# Fitting a nanobody to a helical patch on EsuE

The surface this nanobody covers on EsuE, a protein from Lactobacillales, is made of two helical stretches and the loops beside them. It mixes small polar side chains with charged groups and a little hydrophobic surface.

The target sequence: MSLLHLDFKSTALRHSTSLYAIIPEVTENFSRDQYQVLYLLHGMGDDYTKWVRRTNIEQYVRNYQLVVISAGFANSFYTNMKHGDDYWTFLTEELPSITNKLISISHDRKDHFVAGMSMGGFGAFKWALNKPEMFEVAGSFSGVLDPTAFFNDHDKGLLTALHLTGSEHYLKDVYDQVWGHGTTLAKTKNDLSWLLTHQQDQELPELYQYCGTEDPILQFNQKFADTADSLPSIRHNFYKSPGHHDWNYWDSCIHDFLDKLPLRK

The starting nanobody: QVQLQESGGGLVQPGGSLRLSCAASGFTLSDYLMSWVRQAPGEGREWVSSINDDDGRTYYADSVKGRFTIARDNVKNTLYLLMDSLKSDDTAVYYCARLDVDEADVSWGQGTQVTVSS

Computed backbone of the complex, before any changes:
Amino acid sequence: MSLLHLDFKSTALRHSTSLYAIIPEVTENFSRDQYQVLYLLHGMGDDYTKWVRRTNIEQYVRNYQLVVISAGFANSFYTNMKHGDDYWTFLTEELPSITNKLISISHDRKDHFVAGMSMGGFGAFKWALNKPEMFEVAGSFSGVLDPTAFFNDHDKGLLTALHLTGSEHYLKDVYDQVWGHGTTLAKTKNDLSWLLTHQQDQELPELYQYCGTEDPILQFNQKFADTADSLPSIRHNFYKSPGHHDWNYWDSCIHDFLDKLPLRK
Amino acid sequence: QVQLQESGGGLVQPGGSLRLSCAASGFTLSDYLMSWVRQAPGEGREWVSSINDDDGRTYYADSVKGRFTIARDNVKNTLYLLMDSLKSDDTAVYYCARLDVDEADVSWGQGTQVTVSS
């Protein structure tokens, strides 16, 4: 397994940024080396390094023909920000293009996956539900699947469990930078439950949710699951288990999620 | 005030039949996508069947197709699930669900227990 660090000038972001890529060894058993891809998305306050630094992801993927891509998205909520950079364009257009320049990725939808934790769980489902043709499977680990409720919730218990006590101004600033003051998210690309009910004409990716029973955002995950479970023909799985909003839980989530994927060795 | 009340569950032998009812109040059934969803002990929820809000088109999970029939009575404002050829795998709590497709908002009943046992 190789761990690549790429520093590059992003056209969409209009500045330099970085990514990690976990790349398997090339084997002679393939007449055309085409790798599967997992885009692995980070949370608020994190960067491109966190999945590698806080989990055993390199060890978990060592026997698969799978490229894992972890890029930096700041606190963008994977959005072309009102007061910031075009992170939706970077995610959905530029990052796949750069990935294909690094290594030959399969063109088959069945070989494309996305997952993330917290803000990155939101990002994974936002990408998969707005671009359902791109992915076979999407995973959300403790995802912020109802950002309207998340940013309006002033419960001290929520803030404490997310390590955001005394950070109410920070959350307001994030919302204002991403979407703008007073902007509503209902019935937009950011309204994930609404996207579910308005995508019935297309085969959606298979959706995997994970959330810890001690995670204060479980209720937002349950709400998304309730909508998904009430719709015909949605491939949806929701795993609740003991756990908090932390990297120990997300390490176990990514390990289990990889077992759900149709991976080649 | 939206209310959904399931009934008609019980103990039945394999190969038997049951009819579940979901009495609705506070809204008109035909304005919403109505679903039956079940949950077996220690498992996640499983979508079973739906009837859509407009033309009454019906949808069934592969596991129940050909055995179960969803129906609604708009006069009584009641949703039904007719279950035939029941198997032990059908043992679950069955929930009636109302989905507002436009608002992506779901209302649930309290559930009714179905037990298939010899």
């Amino acid at each position: 397994m190789s761990l690549l660090h790429l520093d590059f000038k992003s056209t969409a972001l209009r500045h330099s940024t970085s990514l990690y890529a976990i790349i398997p060894e090339v084997t002679e058993n393939f007449s055309r080396d085409q790798y599967q891809v997992l885009y692995l998305l980070h949370g608020m306050g994190d960067d491109y390094t966190k999945w590698v630094r806080r989990t055993n992801i390199e060890q978990y993927v060592r026997n698969y023909q799978l490229v894992v891509i972890s890029a930096g998205f700041a606190n963008s909520f994977y959005t072309n920000m009102k007061h910031g950079d075009d992170y939706w364009t970077f995610l959905t257009e530029e990052l796949p293009s750069i990935t294909n320049k690094l290594i030959s990725i399969s063109h088959d939808r069945k070989d494309h996956f996305v997952a993330g934790m917290s803000m990155g769980g939101f990002g994974a489902f936002k990408w998969a539900l707005n671009k359902p043709e791109m992915f076979e499977v999407a995973g959300s680990f403790s995802g912020v699947l109802d950002p309207t409720a998340f940013f309006n919730d002033h419960d001290k218990g929520l803030l404490t469990a997310l390590h955001l006590t005394g950070s109410e101004h920070y959350l307001k600033d994030v919302y204002d930078q991403v979407w703008g003051h007073g902007t509503t998210l209902a019935k937009t690309k950011n309204d994930l439950s609404w996207l579910l009910t308005h995508q019935q004409d297309q085969e959606l990716p298979e959706l995997y949710q994970y959330c810890g029973t001690e995670d204060p955002i479980l209720q937002f995950n349950q709400k998304f699951a309730d909508t998904a479970d009430s719709l015909p023909s949605i491939r949806h799985n929701f795993y609740k288990s003991p756990g908090h909003h932390d990297w120990n839980y997300w390490d176990s989530c990514i390990h289990d999620f990889l077992d759900k994927l149709p991976l080649r060795k | 005030q939206v209310q959904l009340q399931e009934s008609g569950g019980g103990l039945v032998q394999p190969g038997g039949s049951l009819r579940l009812s979901c009495a609705a109040s506070g809204f008109t059934l035909s304005d919403y996508l109505m679903s039956w969803v079940r949950q077996a002990p220690g498992e996640g929820r499983e979508w079973v069947s739906s009837i859509n809000d407009d033309d009454g088109r019906t949808y069934y999970a592969d596991s129940v197709k050909g055995r179960f029939t969803i129906a609604r009575d708009n006069v009584k404002n009641t949703l039904y699930l007719l279950m035939d050829s029941l198997k032990s795998d059908d043992t679950a709590v069955y929930y009636c669900a109302r989905l507002d497709v436009d608002e992506a908002d779901v209302s649930w009943g309290q559930g009714t227990q179905v037990t298939v046992s010899s």

Numbering is sequential along each chain and follows no antibody scheme. Every structure and binding verdict here is computed, not measured.

One target stretch offers S193, W194 and T197, with K187 in a nearby loop. The other offers D226, T227, D229 and S230, then runs into a loop at L231 and P232. The nanobody's third binding loop, CDR3, spans both stretches, while CDR1 meets S230 and CDR2 rests against P232. Its framework joins in through R45, W47 and W108.

Each trial makes a mutation in the current lead, the best design so far. Mutations always refer to the binder.

## CDR1, away from the contact surface

Trial 1 sets L29F against the starting design, and its predicted binding is far inferior. Neither leucine nor phenylalanine keeps steady contact with the target here, yet the salt bridge from binder D102 to target K187 disappears. The larger ring may disturb the nanobody's own packing, but the contacts do not explain so large a drop.

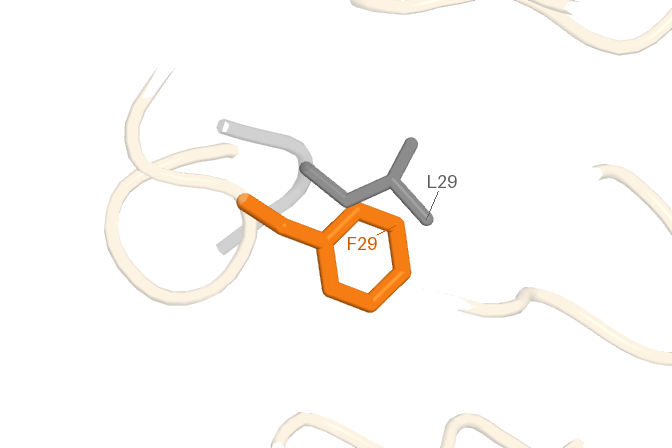
L29F has no target residue near enough to draw; close-ups show the old side chain in gray, the new one in orange and target residues in blue. Here and below, any dashes link polar atoms that lie close in one sampled model; only those that persist from model to model count as bonds in the text.

## CDR3 around target K187 and S193

Trial 2 assesses A104G, and its modelled binding is weaker than the current lead's. Glycine keeps the backbone hydrogen bond to target T227 but gives up alanine's packing against S193. Binder D102 and E103 lose their salt bridges to target K187, while binder D105 gains one with target K223. Removing the methyl group may let the loop settle into a less useful shape.

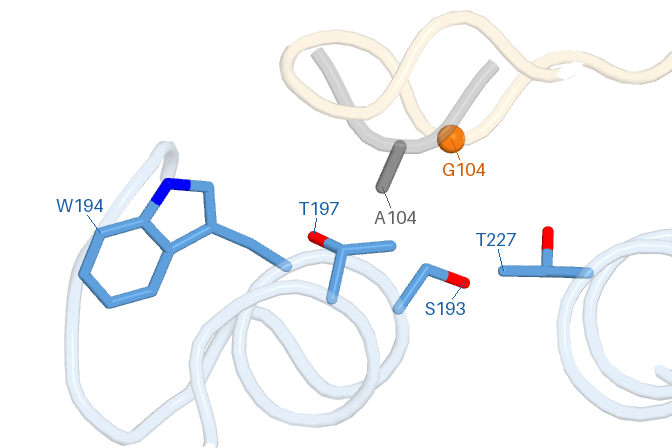
A104G with target S193, W194, T197 and T227.

In trial 3, D102S is predicted to lower affinity. Aspartate pairs with the positive charge of target K187, whereas neutral serine only grazes K187 and W194. Binder V101 also stops packing against target T197, so the cost may reflect both the missing charge and a shift in the loop.

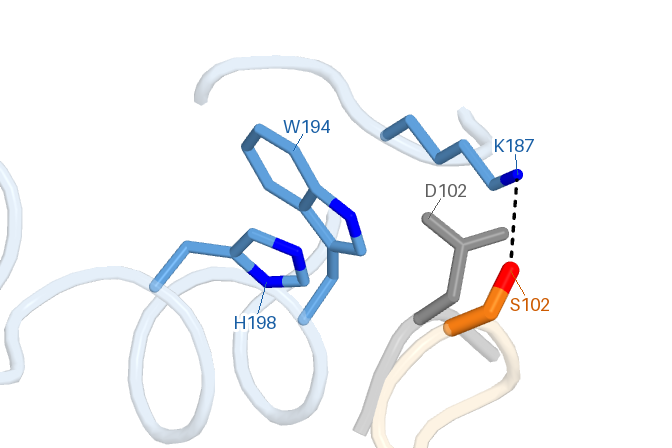
D102S with target K187, W194 and H198.

For trial 4, the model suggests that E103Q leaves affinity about where it was. Glutamine is similar in shape but uncharged, and the salt bridge to target K187 fades to a glancing contact. This charge appears dispensable, perhaps because binder D102 still pairs with the same lysine. The mutation is not kept.

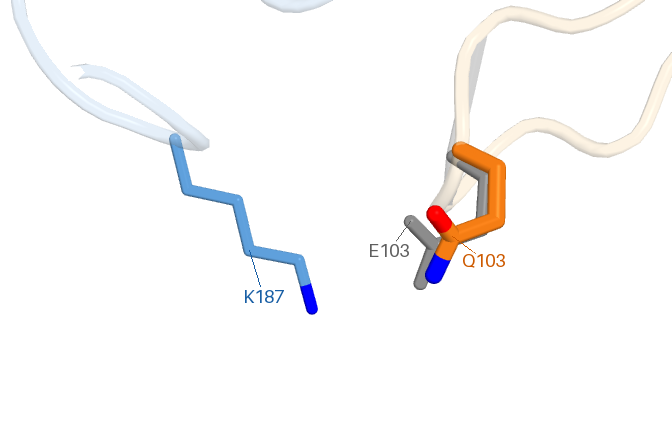
E103Q with target K187.

With A104H in place in trial 5, the nanobody is expected to bind worse. Histidine hydrogen-bonds to target D191 and lies against D191, S193 and W194, but the backbone hydrogen bond to T227 goes. Binder L99 loses its packing and V101 its backbone hydrogen bond at target T197, and binder E103 parts from target K187. The ring seems to win its contacts at its neighbors' expense. Together with the glycine result, this suggests that alanine's size suits the spot.

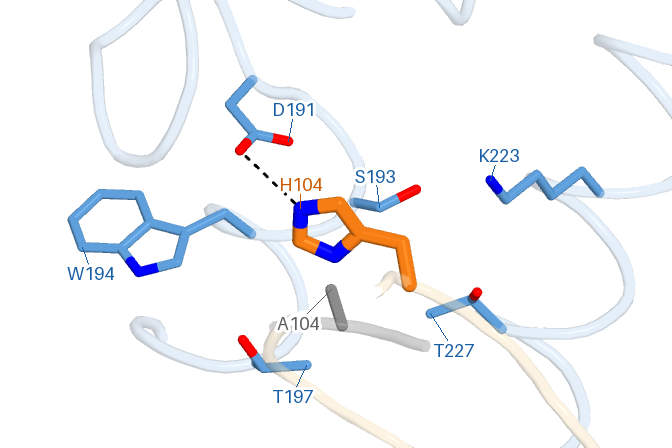
A104H with target D191, S193, W194, T197, K223 and T227.

## The helix end and loop, from target S230 to P232

In trial 6, the S35R form is predicted to grip the target far less tightly. The original serine hydrogen-bonds to the backbone of target S230, and a long, charged arginine probably cannot fit such close quarters. The variant has no reliably modelled position on the target, so its new contacts are unknown.

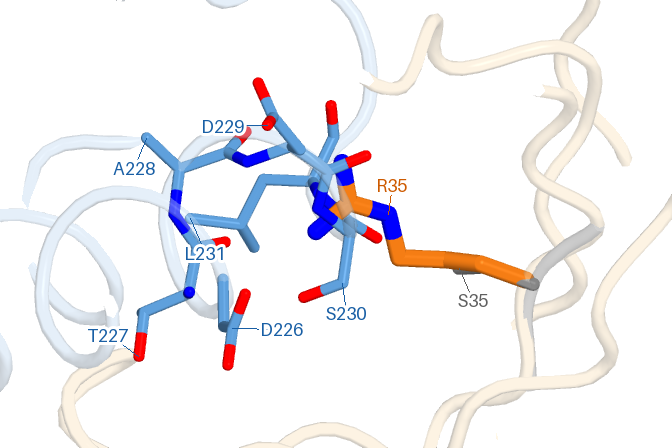
S35R laid onto the earlier design's pose, with target D226, T227, A228, D229, S230 and L231.

Trial 7 compares L99D with the current lead, and its computed binding is far poorer. Leucine nestles against target T197 and L231, while the aspartate variant cannot be placed with confidence. A likely reason is the cost of burying a negative charge against nonpolar surface. The starting design remains the current lead.

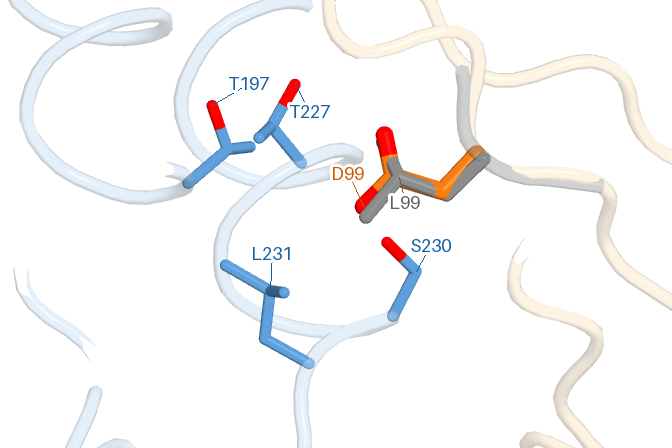
L99D laid onto the earlier design's pose, with target T197, T227, S230 and L231.

Trial 8 examines Y59V, and its predicted binding is stronger than the current lead's. This CDR2 position rests on target P232 as either tyrosine or valine, so the contact changes lie elsewhere. Binder R45 gains a salt bridge with target D229, and binder W108 settles against target D229 and S230. In exchange, binder A104 loses its backbone hydrogen bond to target T227, and binder V106 comes away from target S230.

A compact hydrophobic side chain may still cover the proline while letting the framework sit closer to the helix. Y59V is carried forward.

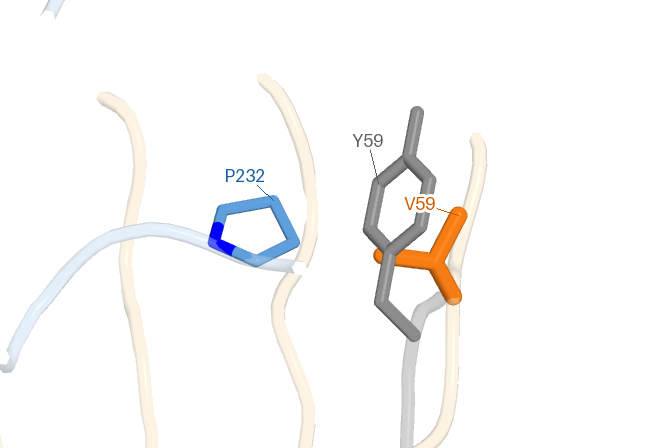
Y59V with target P232.

## CDR1 and the base of CDR3

In trial 9, L29V is predicted to preserve affinity. Valine, like leucine, makes no lasting target contact. Set beside L29F, this suggests that the position tolerates a smaller aliphatic group more readily than an aromatic ring. The current lead keeps its leucine.

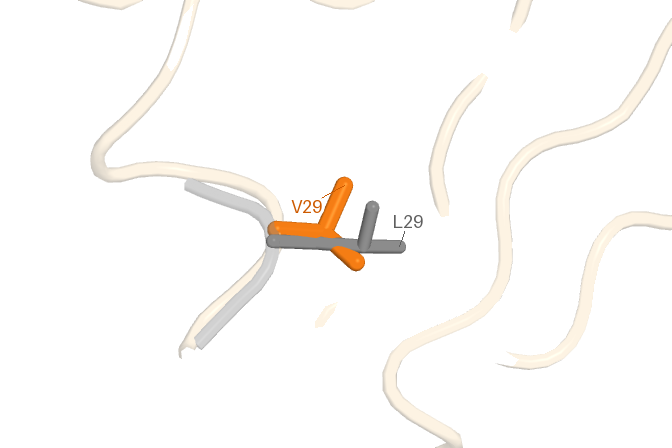
L29V, with no target residue close enough to draw.

For trial 10, the model puts the affinity of L99V roughly level with the current lead's. Leucine packs against target T197 and L231, but the shorter valine only brushes these and S230. Binder V106 shifts its packing from target D226 to S230, and binder R45 loses its salt bridge to target D229. Given the aspartate result, staying nonpolar seems to matter more at position 99 than filling the space. L99V is not adopted.

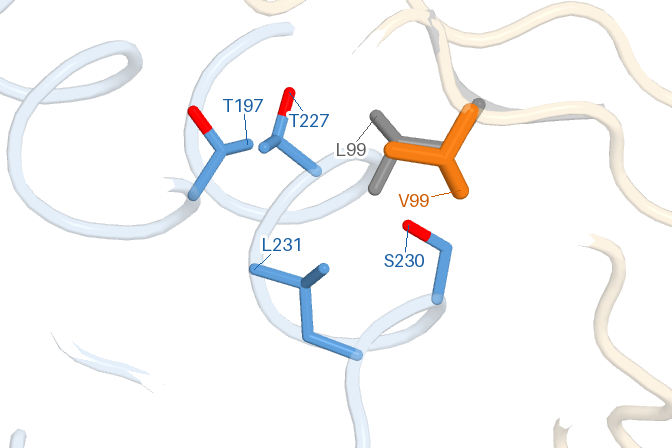
L99V with target T197, T227, S230 and L231.

With L33N in trial 11, the nanobody is expected to bind much worse. This CDR1 leucine only skims target S230, and asparagine makes no steady contact. Binder D102 also loses a backbone hydrogen bond to target W194. Leucine may support CDR3 in a way that a polar amide cannot, though its direct contacts hardly account for the size of the loss.

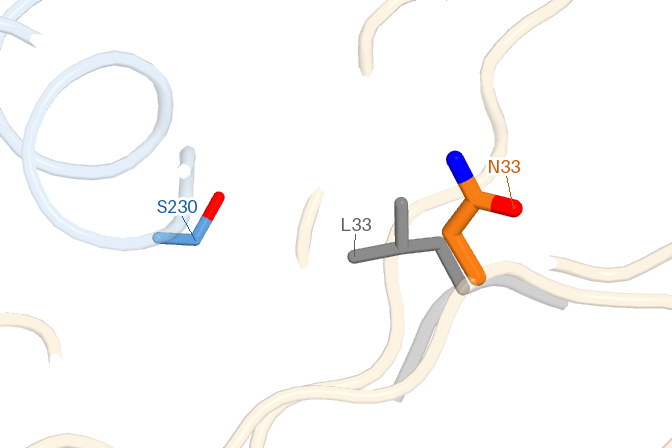
L33N with target S230.

In trial 12, the S35D form holds the target far less tightly in the prediction. No dependable arrangement of the complex emerges, so there are no new contacts to read. Serine's hydroxyl can donate a hydrogen bond to the backbone of target S230, which a charged aspartate cannot. Since arginine also fares badly, the position appears to need something small and neutral.

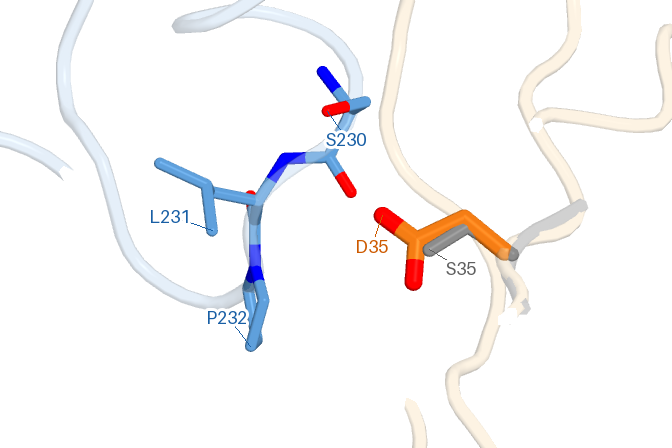
S35D laid onto the earlier design's pose, with target S230, L231 and P232.

## CDR3 against target T227 and T197

Trial 13 sets V106T against the current lead, and its computed binding is superior. Valine lies against target D226 and T227. Threonine keeps only the T227 packing, but binder A104 regains its backbone hydrogen bond to that same target residue.

Threonine retains valine's branched shape while swapping a methyl for a hydroxyl, which may suit this polar helix face and help the loop seat itself. V106T joins Y59V in the current lead.

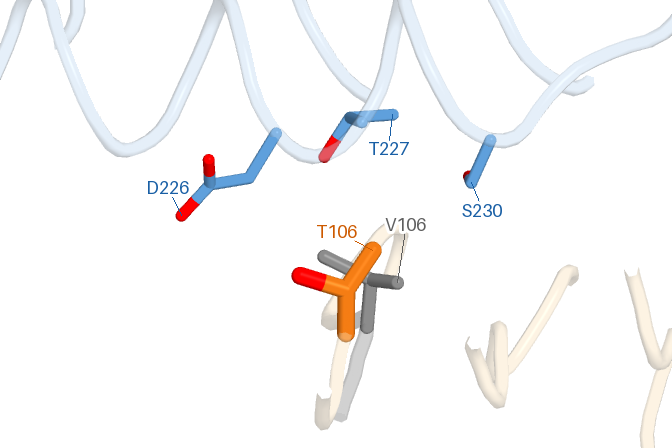
V106T with target D226, T227 and S230.

Trial 14 assesses V101I, and its modelled binding is on par with the current lead's. Both residues hydrogen-bond to target T197 through their backbone, which may be why the extra carbon matters little. Binder D102 loses its salt bridge to target K187 with no clear penalty, so that pairing is not essential in every setting. Valine stays.

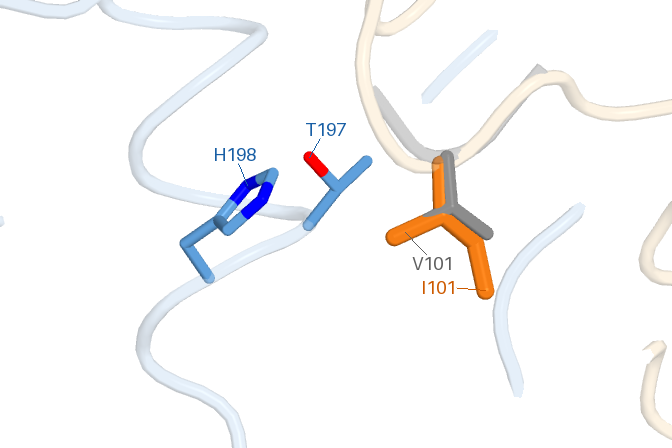
V101I with target T197 and H198.

In trial 15, L99V, now alongside V106T, is again predicted to preserve affinity. Leucine's packing gives way to light contact with target T197, S230 and L231. Binder V101 gains packing against target T197, perhaps in compensation, while binder A104 loses its backbone hydrogen bond to target T227. The current lead is unchanged.

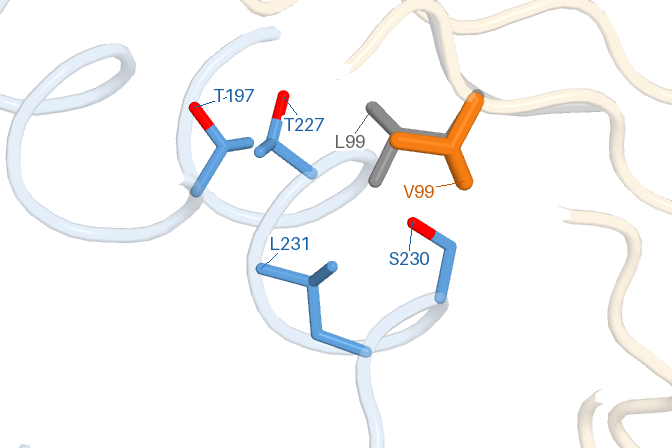
L99V in the design carrying V106T, with target T197, T227, S230 and L231.

## The whole interface

The best design overall is Y59V+V106T. It is predicted to bind far better than the starting nanobody, and its interface is modelled with confidence.

Its sequence: QVQLQESGGGLVQPGGSLRLSCAASGFTLSDYLMSWVRQAPGEGREWVSSINDDDGRTVYADSVKGRFTIARDNVKNTLYLLMDSLKSDDTAVYYCARLDVDEADTSWGQGTQVTVSS

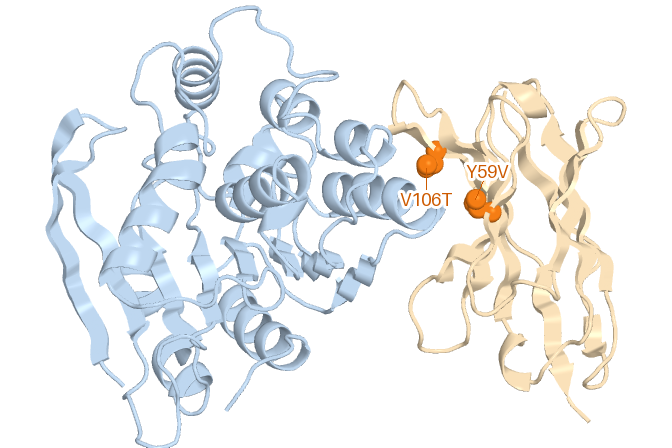
The whole final complex, with the target in pale blue, the binder in pale orange and the side chains changed by Y59V+V106T as orange spheres.

On this patch of EsuE, the predictions favor compact side chains at the close contacts. They prefer serine at binder position 35 for the backbone of target S230, alanine at 104 beside S193, valine at 59 on P232 and threonine at 106 on T227. Position 99 does best with a nonpolar residue facing target T197 and L231, and either leucine or valine serves. Near target K187, keeping the acid at binder position 102 appears more useful than keeping the one at 103.

The framework also carries the modelled interface, although no trial tests alternatives there. Binder R45 pairs with target D226 and D229, while binder W47 and W108 cover the loop and helix.

The predictions argue against large or charged residues at 35, an acid at 99, and glycine or a bulky ring at 104. They also favor keeping 29 and 33 aliphatic, even though those side chains have little or no contact with the target.